# Nanobody mutations against a Marsarchaeota transcription elongation factor

A helix glycine, with no side chain to shield its backbone, was the most distinctive residue of this binding site. The target was a transcription elongation factor from Candidatus Marsarchaeota, or possibly one domain of it, and the binder was a 122-residue nanobody.

Target sequence: MGWIIGMGGRRRKRKIVLKTKRTPPKVFRCPICEGFPLRLDVEKDGAVTAKCAYCGLTKSFSVAAGSEPIDAYYALLSMLGGENLG

Starting nanobody: QVQLQESGGGLVQAGGSLRLSCAVSGSISNPPLMGWYRQAPGKQREFVASIFRIGFPLYRDSVKGRFTISRDNAKNTVYLQMNSLKPEDTAVYYCNAAVYSPSDLDKRYDYWGQGTQVTVSS

The two are predicted to dock like this:
């Protein structure tokens, strides 16, 4: 399970909780519908697939190789919330 | 029909402060994304700040630390607190609300206010 996005870990088998320094969350709140979970699959090369199980939002984009899911989430929010360059 | 009504613009000396407000009314309520853009004469409209309904403010780099965006979801209103204003902040400021199509979340629909003038004198 080396690349799981969401609750529970492929490497750690458990949900990441607050104040922990060990594993960042892979499941997030969707900025569009506010539903949970928004899942982010981050590959080693930086390819990201974000999917919201609630509203169906699907986005694919790239971040720096080796980025963590939380960094990809902030990148997604920045892309969605910044100027639309359509 | 959707209306965005800005207020709070005006003339201010450099170093001064202004607070912009924008109320959303009509057929949408509590949009997933609201923000502020600005346009100076002869220039393209540029992003200033935005904030999602869930929070997470975003800023253009040149205003970070000086401007603060916030929203009151119960009042359907977004605010822009502008401190340490500079002459280059002079522009018409437009309120923006964005929604996404329920059938195609790649489609973003933007609504715009009429704009409010901010003039910063040196």

All structures and binding outcomes here were predicted by computer, and none was measured. Residues are numbered sequentially along each chain, without an antibody numbering scheme.

The glycine was the target's Gly81. In the starting model, the nanobody's CDR2 lay across that helix and the target loop around Pro31, CDR1 touched both, and CDR3 reached the strand running from Gly56 to Lys59. Each mutant was made from the best design so far, called the parent, and compared with it.

## 1. Leu33Ser and Asp106Lys

With Leu33Ser and Asp106Lys together, predicted binding got far worse. Leu33 in CDR1 had rested against the target's Gly81, and Asp106 in CDR3 had formed a salt bridge with the target's Lys59. The mutant had no reliable docked position. Either the loss of a nonpolar cover or the meeting of like charges could have been responsible.

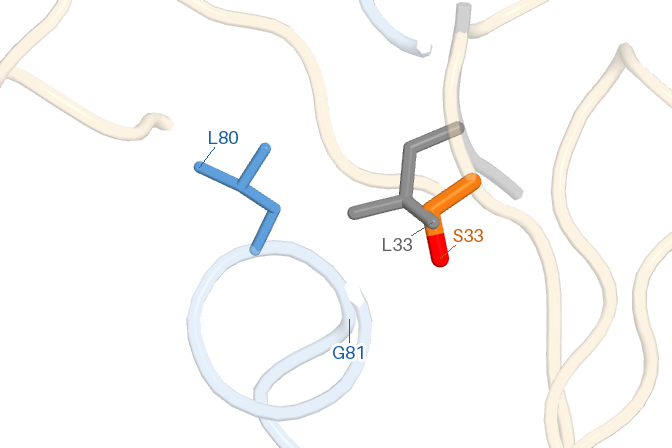
Leu33Ser near the target's Leu80 and Gly81, with the old side chain gray, the new one orange and target residues blue. The close-ups each come from a single predicted structure, whose polar contacts are dashed; the text counts only contacts that most of the models share.

## 2. Arg108Thr

Putting Arg108Thr into CDR3 lowered the predicted affinity. The arginine had hydrogen-bonded to the backbone of the target's Leu80, whereas threonine made no lasting contact. The binder's Leu105 also lost the target's Leu57, and the salt bridge from Asp106 to Lys59 disappeared. The short, branched side chain may have unsettled the surrounding loop.

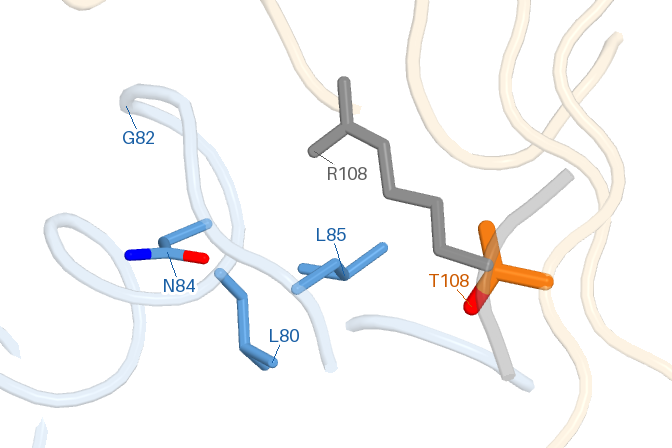
Arg108Thr beside the target's Leu80, Asn84 and Leu85.

## 3. Tyr100Glu

Given Tyr100Glu, the mutant was expected to bind far less well than the parent. Tyr100 in CDR3 had leaned on the target's Ile32, and with glutamate the complex could not be modelled with confidence. A charged group was probably a poor partner for that nonpolar side chain.

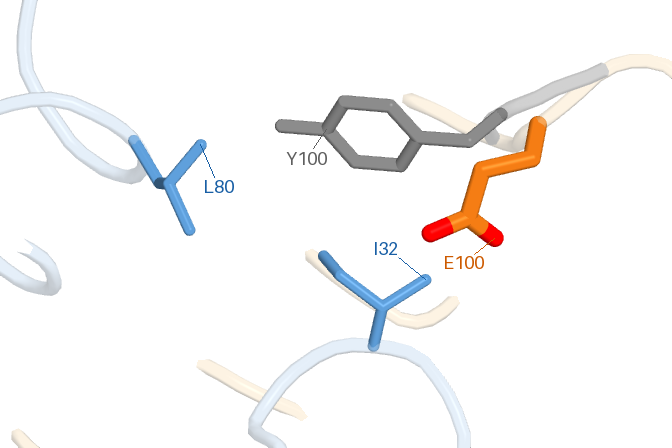
Tyr100Glu overlaid on the parent's pose, near the target's Ile32 and Leu80.

## 4. Asp106Ser

The binding prediction for Asp106Ser was essentially unchanged. Serine gave up the salt bridge to the target's Lys59 and found no stable contact in its place. That charge pair apparently contributed little, as is common where water competes for both partners. The starting design remained the parent.

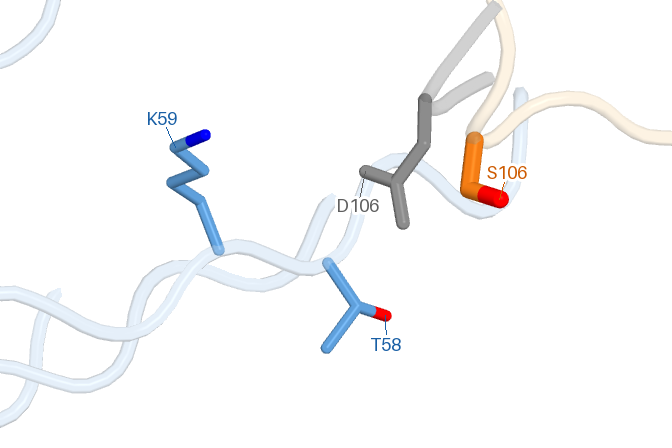
Asp106Ser opposite the target's Thr58 and Lys59.

## 5. Leu58Ile

As for Leu58Ile in CDR2, predicted binding stayed about where it was. Leucine had touched the target's Ser78 and Gly81, and isoleucine kept only Gly81, while the binder's framework Tyr37 picked up the target's Leu85. Either nonpolar shape seemed to suit this stretch of helix, and the mutation was not kept at this stage.

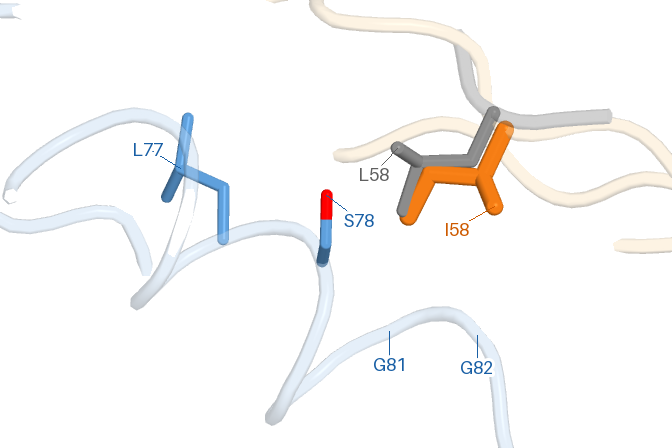
Leu58Ile beside the target's Leu77, Ser78 and Gly81.

## 6. Ile54Trp and Leu58Ile

When Ile54Trp and Leu58Ile went into CDR2 together, predicted affinity rose. Trp54 kept the isoleucine's contacts with the target's Arg29, Pro31 and Glu34, reached Leu77 as well, and hydrogen-bonded to the backbone of Pro31. Ile58 now lay against the target's Leu77 and Ser78, and the target's Gly81 gained the binder's Phe47 as a partner while losing Phe52.

Since Leu58Ile alone had been neutral, the tryptophan was the likelier source of the gain. Its broad ring could span loop and helix while offering a hydrogen-bond donor that isoleucine lacks. Both mutations were carried forward.

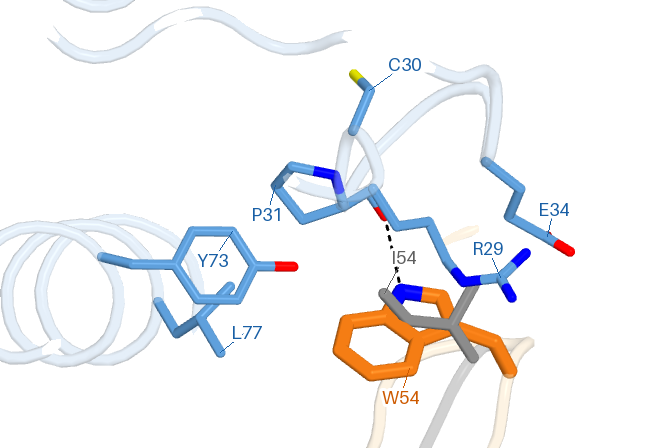
Ile54Trp among the target's Arg29, Pro31, Glu34 and Leu77.

## 7. Phe52Lys and Trp54Phe

With Phe52Lys and Trp54Phe, the mutant was expected to fall far short of the parent. Phe52 had sat among the target's Pro31, Leu77 and Leu80, next to Trp54 and its backbone hydrogen bond. No dependable pose emerged for the mutant. Lysine brought a charge to a nonpolar patch and phenylalanine could not donate that bond, but their effects were not separable.

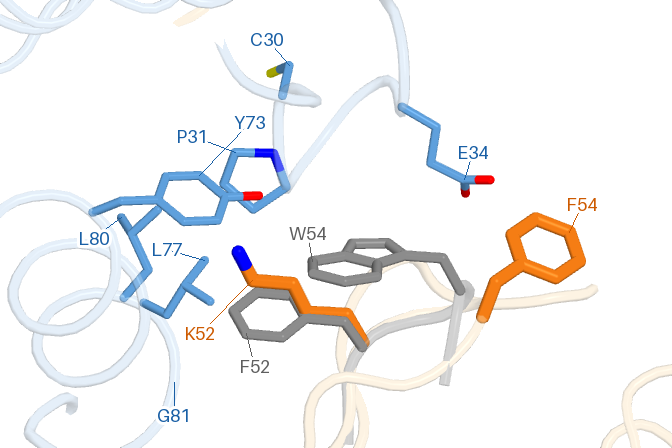
Phe52Lys and Trp54Phe overlaid on the parent's pose, near the target's Pro31, Leu77 and Leu80.

## 8. Tyr100Met

For Tyr100Met, the computed verdict on binding was steady. Methionine preserved the contact with the target's Ile32. Elsewhere in CDR3, Pro102 gained the target's Cys55, and Leu105 traded the target's Gly56 for Lys59. A long nonpolar side chain could apparently stand in for the ring, though the parent kept its tyrosine.

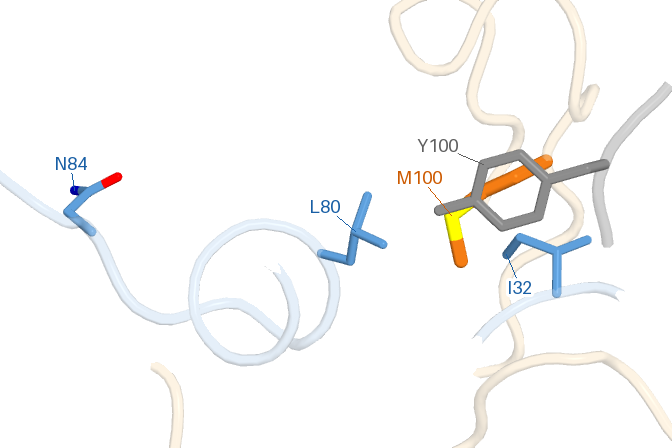
Tyr100Met beside the target's Ile32 and Leu80.

## 9. Ser50His

In the case of Ser50His in CDR2, modelled binding got worse. Serine had hydrogen-bonded to the backbone of the target's Gly81, but histidine only grazed that residue, and the binder's Phe47 lost contact with it too. The ring was probably too bulky for so close an approach to the helix.

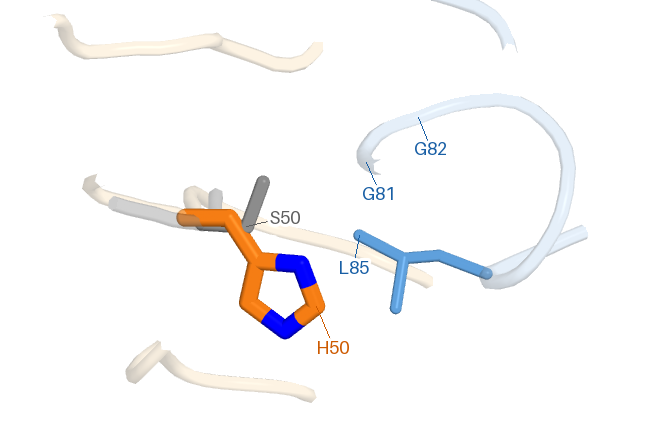
Ser50His facing the target's Gly81 and Gly82.

## 10. Arg108Gln

With Arg108Gln in the binder, predicted affinity held. Glutamine lost the hydrogen bond to the target's Leu80 and made no persistent contact, and the binder's Trp54 let go of the target's Arg29. The bond to Leu80 therefore looked dispensable, so threonine's earlier cost more likely came from its effect on the loop. Arg108 was retained.

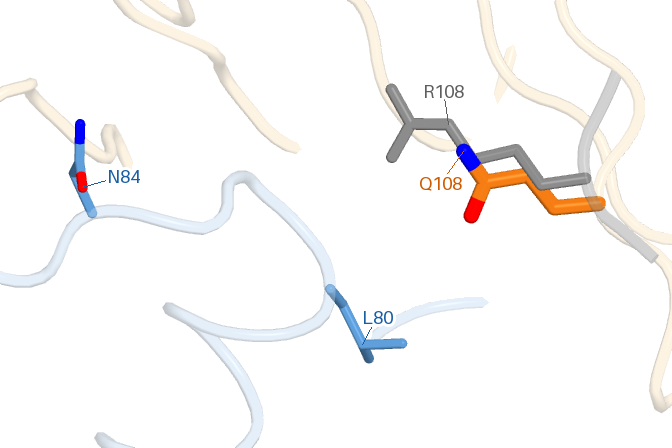
Arg108Gln near the target's Leu80 and Asn84.

## 11. Leu33Trp

Given Leu33Trp, binding was expected to be much weaker than the parent's. Leucine had fitted against the target's Gly81, whereas the tryptophan mutant could not be placed reliably. The space between CDR1 and the helix was probably too tight for the large ring.

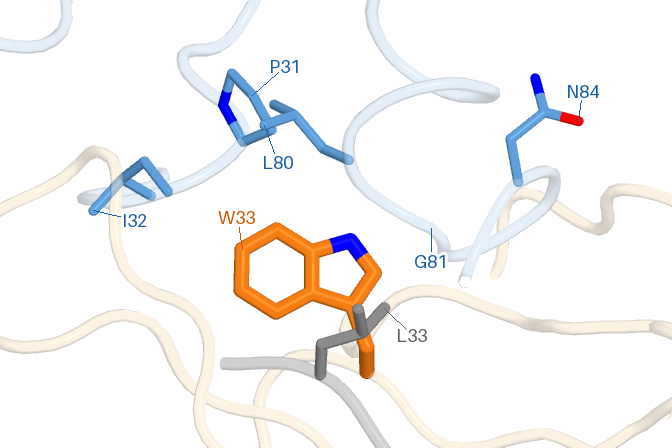
Leu33Trp near the target's Ile32, Leu80 and Gly81.

## 12. Arg53Tyr

The binding forecast for Arg53Tyr in CDR2 was sharply worse. Arginine had formed a salt bridge with the target's Glu34 and a hydrogen bond to the backbone of Ile32. Tyrosine still touched Glu34 but made neither polar interaction, suggesting that this loop needed the arginine's charge and hydrogen bonding more than bulk.

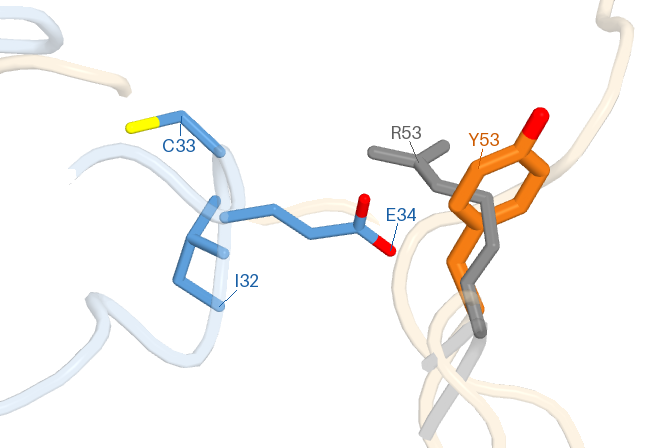
Arg53Tyr beside the target's Ile32, Cys33 and Glu34.

## 13. Leu105Pro

When it came to Leu105Pro in CDR3, predicted binding got better. Proline met the same target residues as leucine had: Cys55, Gly56 and Leu57. Next to it, Asp106 exchanged its salt bridge with the target's Lys59 for contact with Thr58, including a hydrogen bond to that residue's backbone. The binder's Ser50 also settled against the target's Gly81.

Proline restricts the backbone, so it may have held CDR3 in a shape suited to the strand. This mutant became the parent.

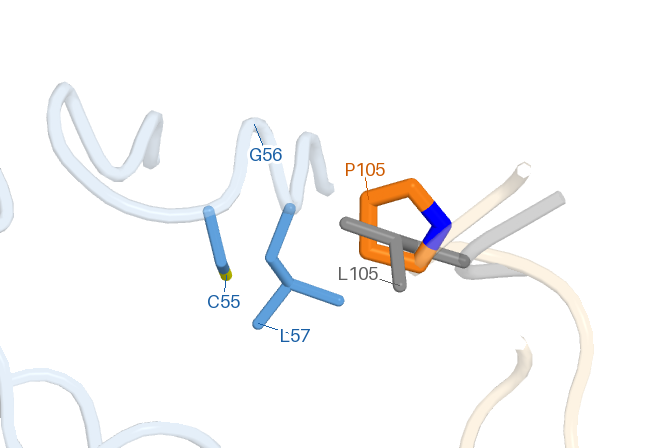
Leu105Pro against the target's Cys55, Gly56 and Leu57.

## 14. Phe52Leu

Introducing Phe52Leu made the predicted affinity fall steeply. Leucine still met the target's Pro31 and Leu77 but no longer reached Leu80. The binder's Ser50, Arg53 and Trp54 lost their hydrogen bonds to the target's backbone, and a new one from Tyr37 to the target's Gly81 did not compensate. The full aromatic ring seemed to position the rest of CDR2.

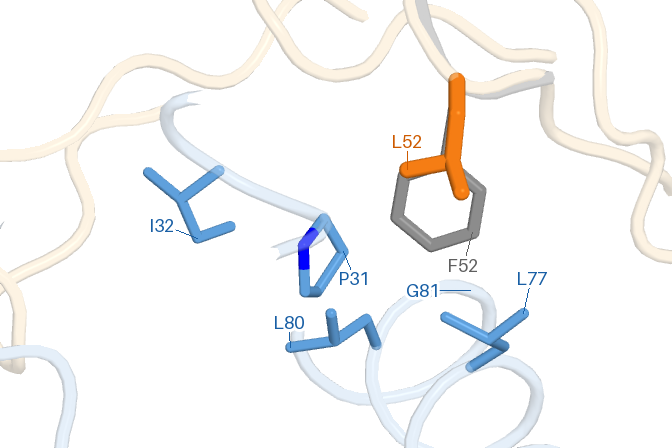
Phe52Leu among the target's Pro31, Leu77 and Leu80.

## 15. Phe56Leu

With Phe56Leu in CDR2, the mutant was expected to trail far behind the parent. Phenylalanine had covered the target's Tyr74 and Leu77, while leucine reached only Leu77. The binder's Ile58 also came away from the target's Leu77 and Ser78. A smaller side chain probably left this part of the helix loosely held.

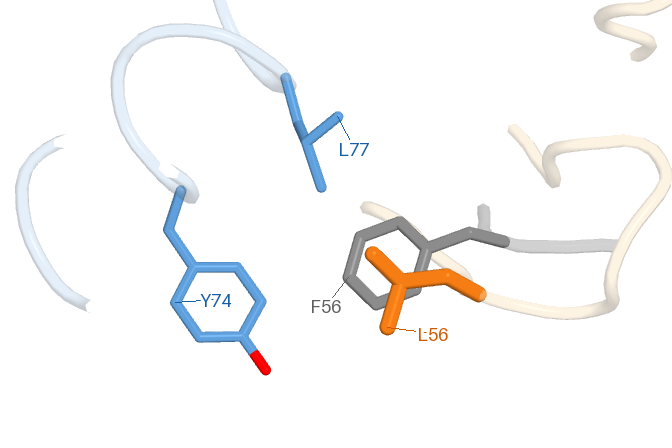
Phe56Leu beside the target's Tyr74 and Leu77.

## 16. Tyr100Val

The computed binding verdict on Tyr100Val was much worse. In this parent, tyrosine touched the target's Ile32 and Leu57, and valine kept only Ile32. In CDR3, Pro105 also lost the target's Cys55, and Asp106 lost Thr58. Set beside the tolerated methionine and the damaging glutamate, this suggested a need for both length and nonpolar character.

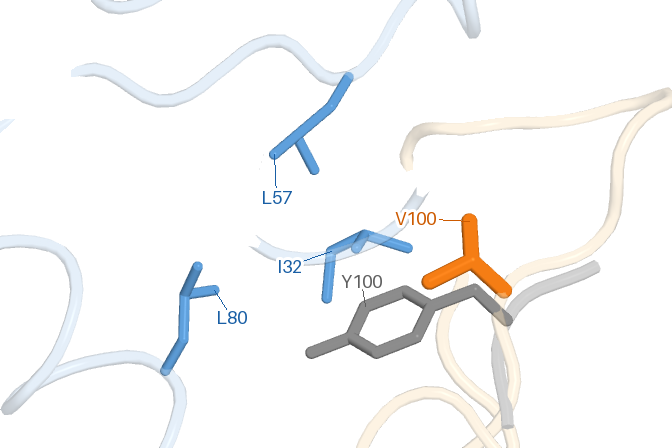
Tyr100Val near the target's Ile32 and Leu57.

## 17. Tyr59Asn and Asp106His

For Tyr59Asn with Asp106His, predicted binding weakened. Position 59 in CDR2 had no regular target contact with either side chain. His106 kept the hydrogen bond to the target's Thr58 backbone but leaned on Leu57 instead of Thr58. Farther off, the binder's Pro32, Ser50 and Phe52 lost their packing with the target's Ile32, Gly81 and Leu80, respectively. Neither mutation could be singled out.

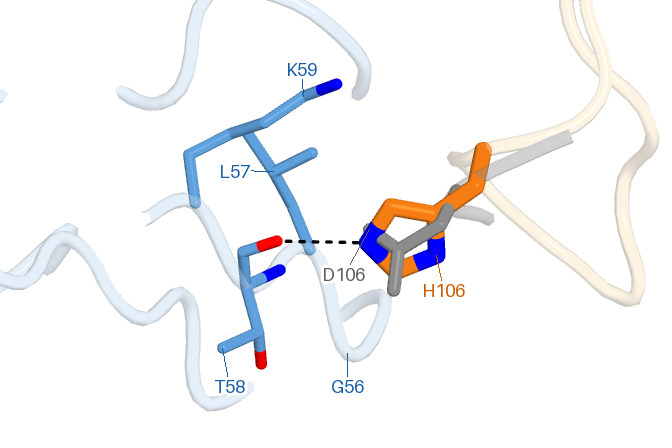
Asp106His beside the target's Leu57 and Thr58.

## 18. Asp106Gln

When Asp106Gln was put into the binder, predicted affinity was about the same. Glutamine rested less on the target's Thr58 but kept the hydrogen bond to its backbone, and the binder's Tyr37 gained the target's Leu85. As with serine, the negative charge seemed unnecessary. The parent was unchanged.

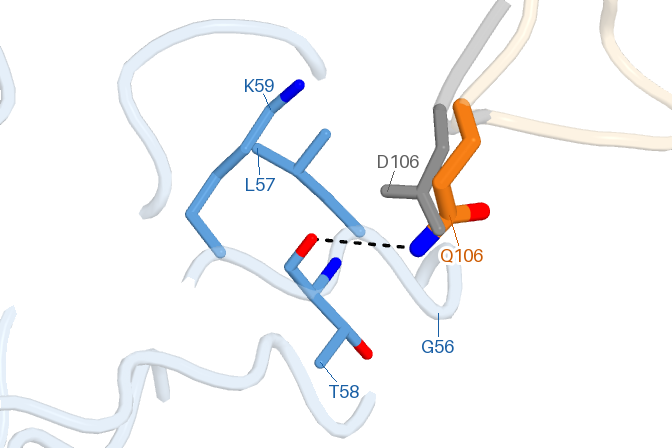
Asp106Gln opposite the target's Leu57, Thr58 and Lys59.

## 19. Asp110Asn

Given Asp110Asn in CDR3, the mutant was expected to surpass the parent in binding. Aspartate had made no sustained target contact, whereas asparagine lay against the target's Leu85. The framework joined in, with Tyr37 touching that leucine and Arg45 hydrogen-bonding to its backbone, and the binder's Ile58 regained the target's Gly81. Removing the charge may have made it easier for the nonpolar leucine to settle there. The mutation was kept.

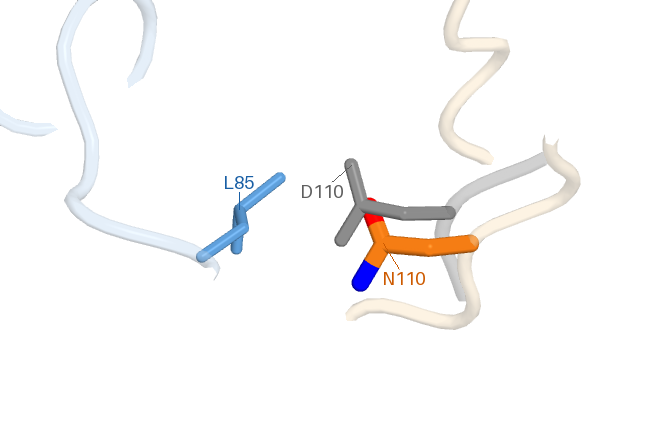
Asp110Asn beside the target's Leu85.

## The best design and what the target wants

The best design carried Ile54Trp, Leu58Ile, Leu105Pro and Asp110Asn. It had a confidently modelled interface and was predicted to bind far better than the starting nanobody.

Final sequence: QVQLQESGGGLVQAGGSLRLSCAVSGSISNPPLMGWYRQAPGKQREFVASIFRWGFPIYRDSVKGRFTISRDNAKNTVYLQMNSLKPEDTAVYYCNAAVYSPSDPDKRYNYWGQGTQVTVSS

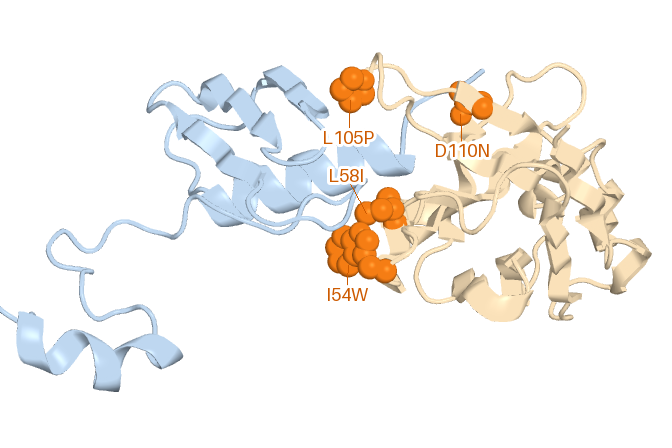
The final complex, with the target pale blue, the binder pale orange and side chains that differ from the start shown as orange spheres.

The predictions favored an aromatic CDR2 over the target's Pro31, Tyr74, Leu77 and Leu80, with phenylalanine at binder positions 52 and 56 and tryptophan at 54. Beside these rings, they favored Arg53 for the target's Glu34. Against the target's Gly81, the preferred binder residues were a small hydrogen-bonding Ser50, a medium-sized Leu33, and leucine or isoleucine at 58.

In CDR3, the models preferred a long, largely nonpolar side chain at 100 for the target's Ile32, proline at 105 against the strand, and neutral asparagine at 110 beside the target's Leu85. Binder position 106 tolerated serine or glutamine, and 108 tolerated glutamine.

The changes to avoid in the binder, on these predictions, were shrinking Phe52 or Phe56 to leucine, crowding positions 33 or 50 with rings, trading Arg53 for tyrosine, placing threonine at 108, and putting a short or acidic side chain at 100.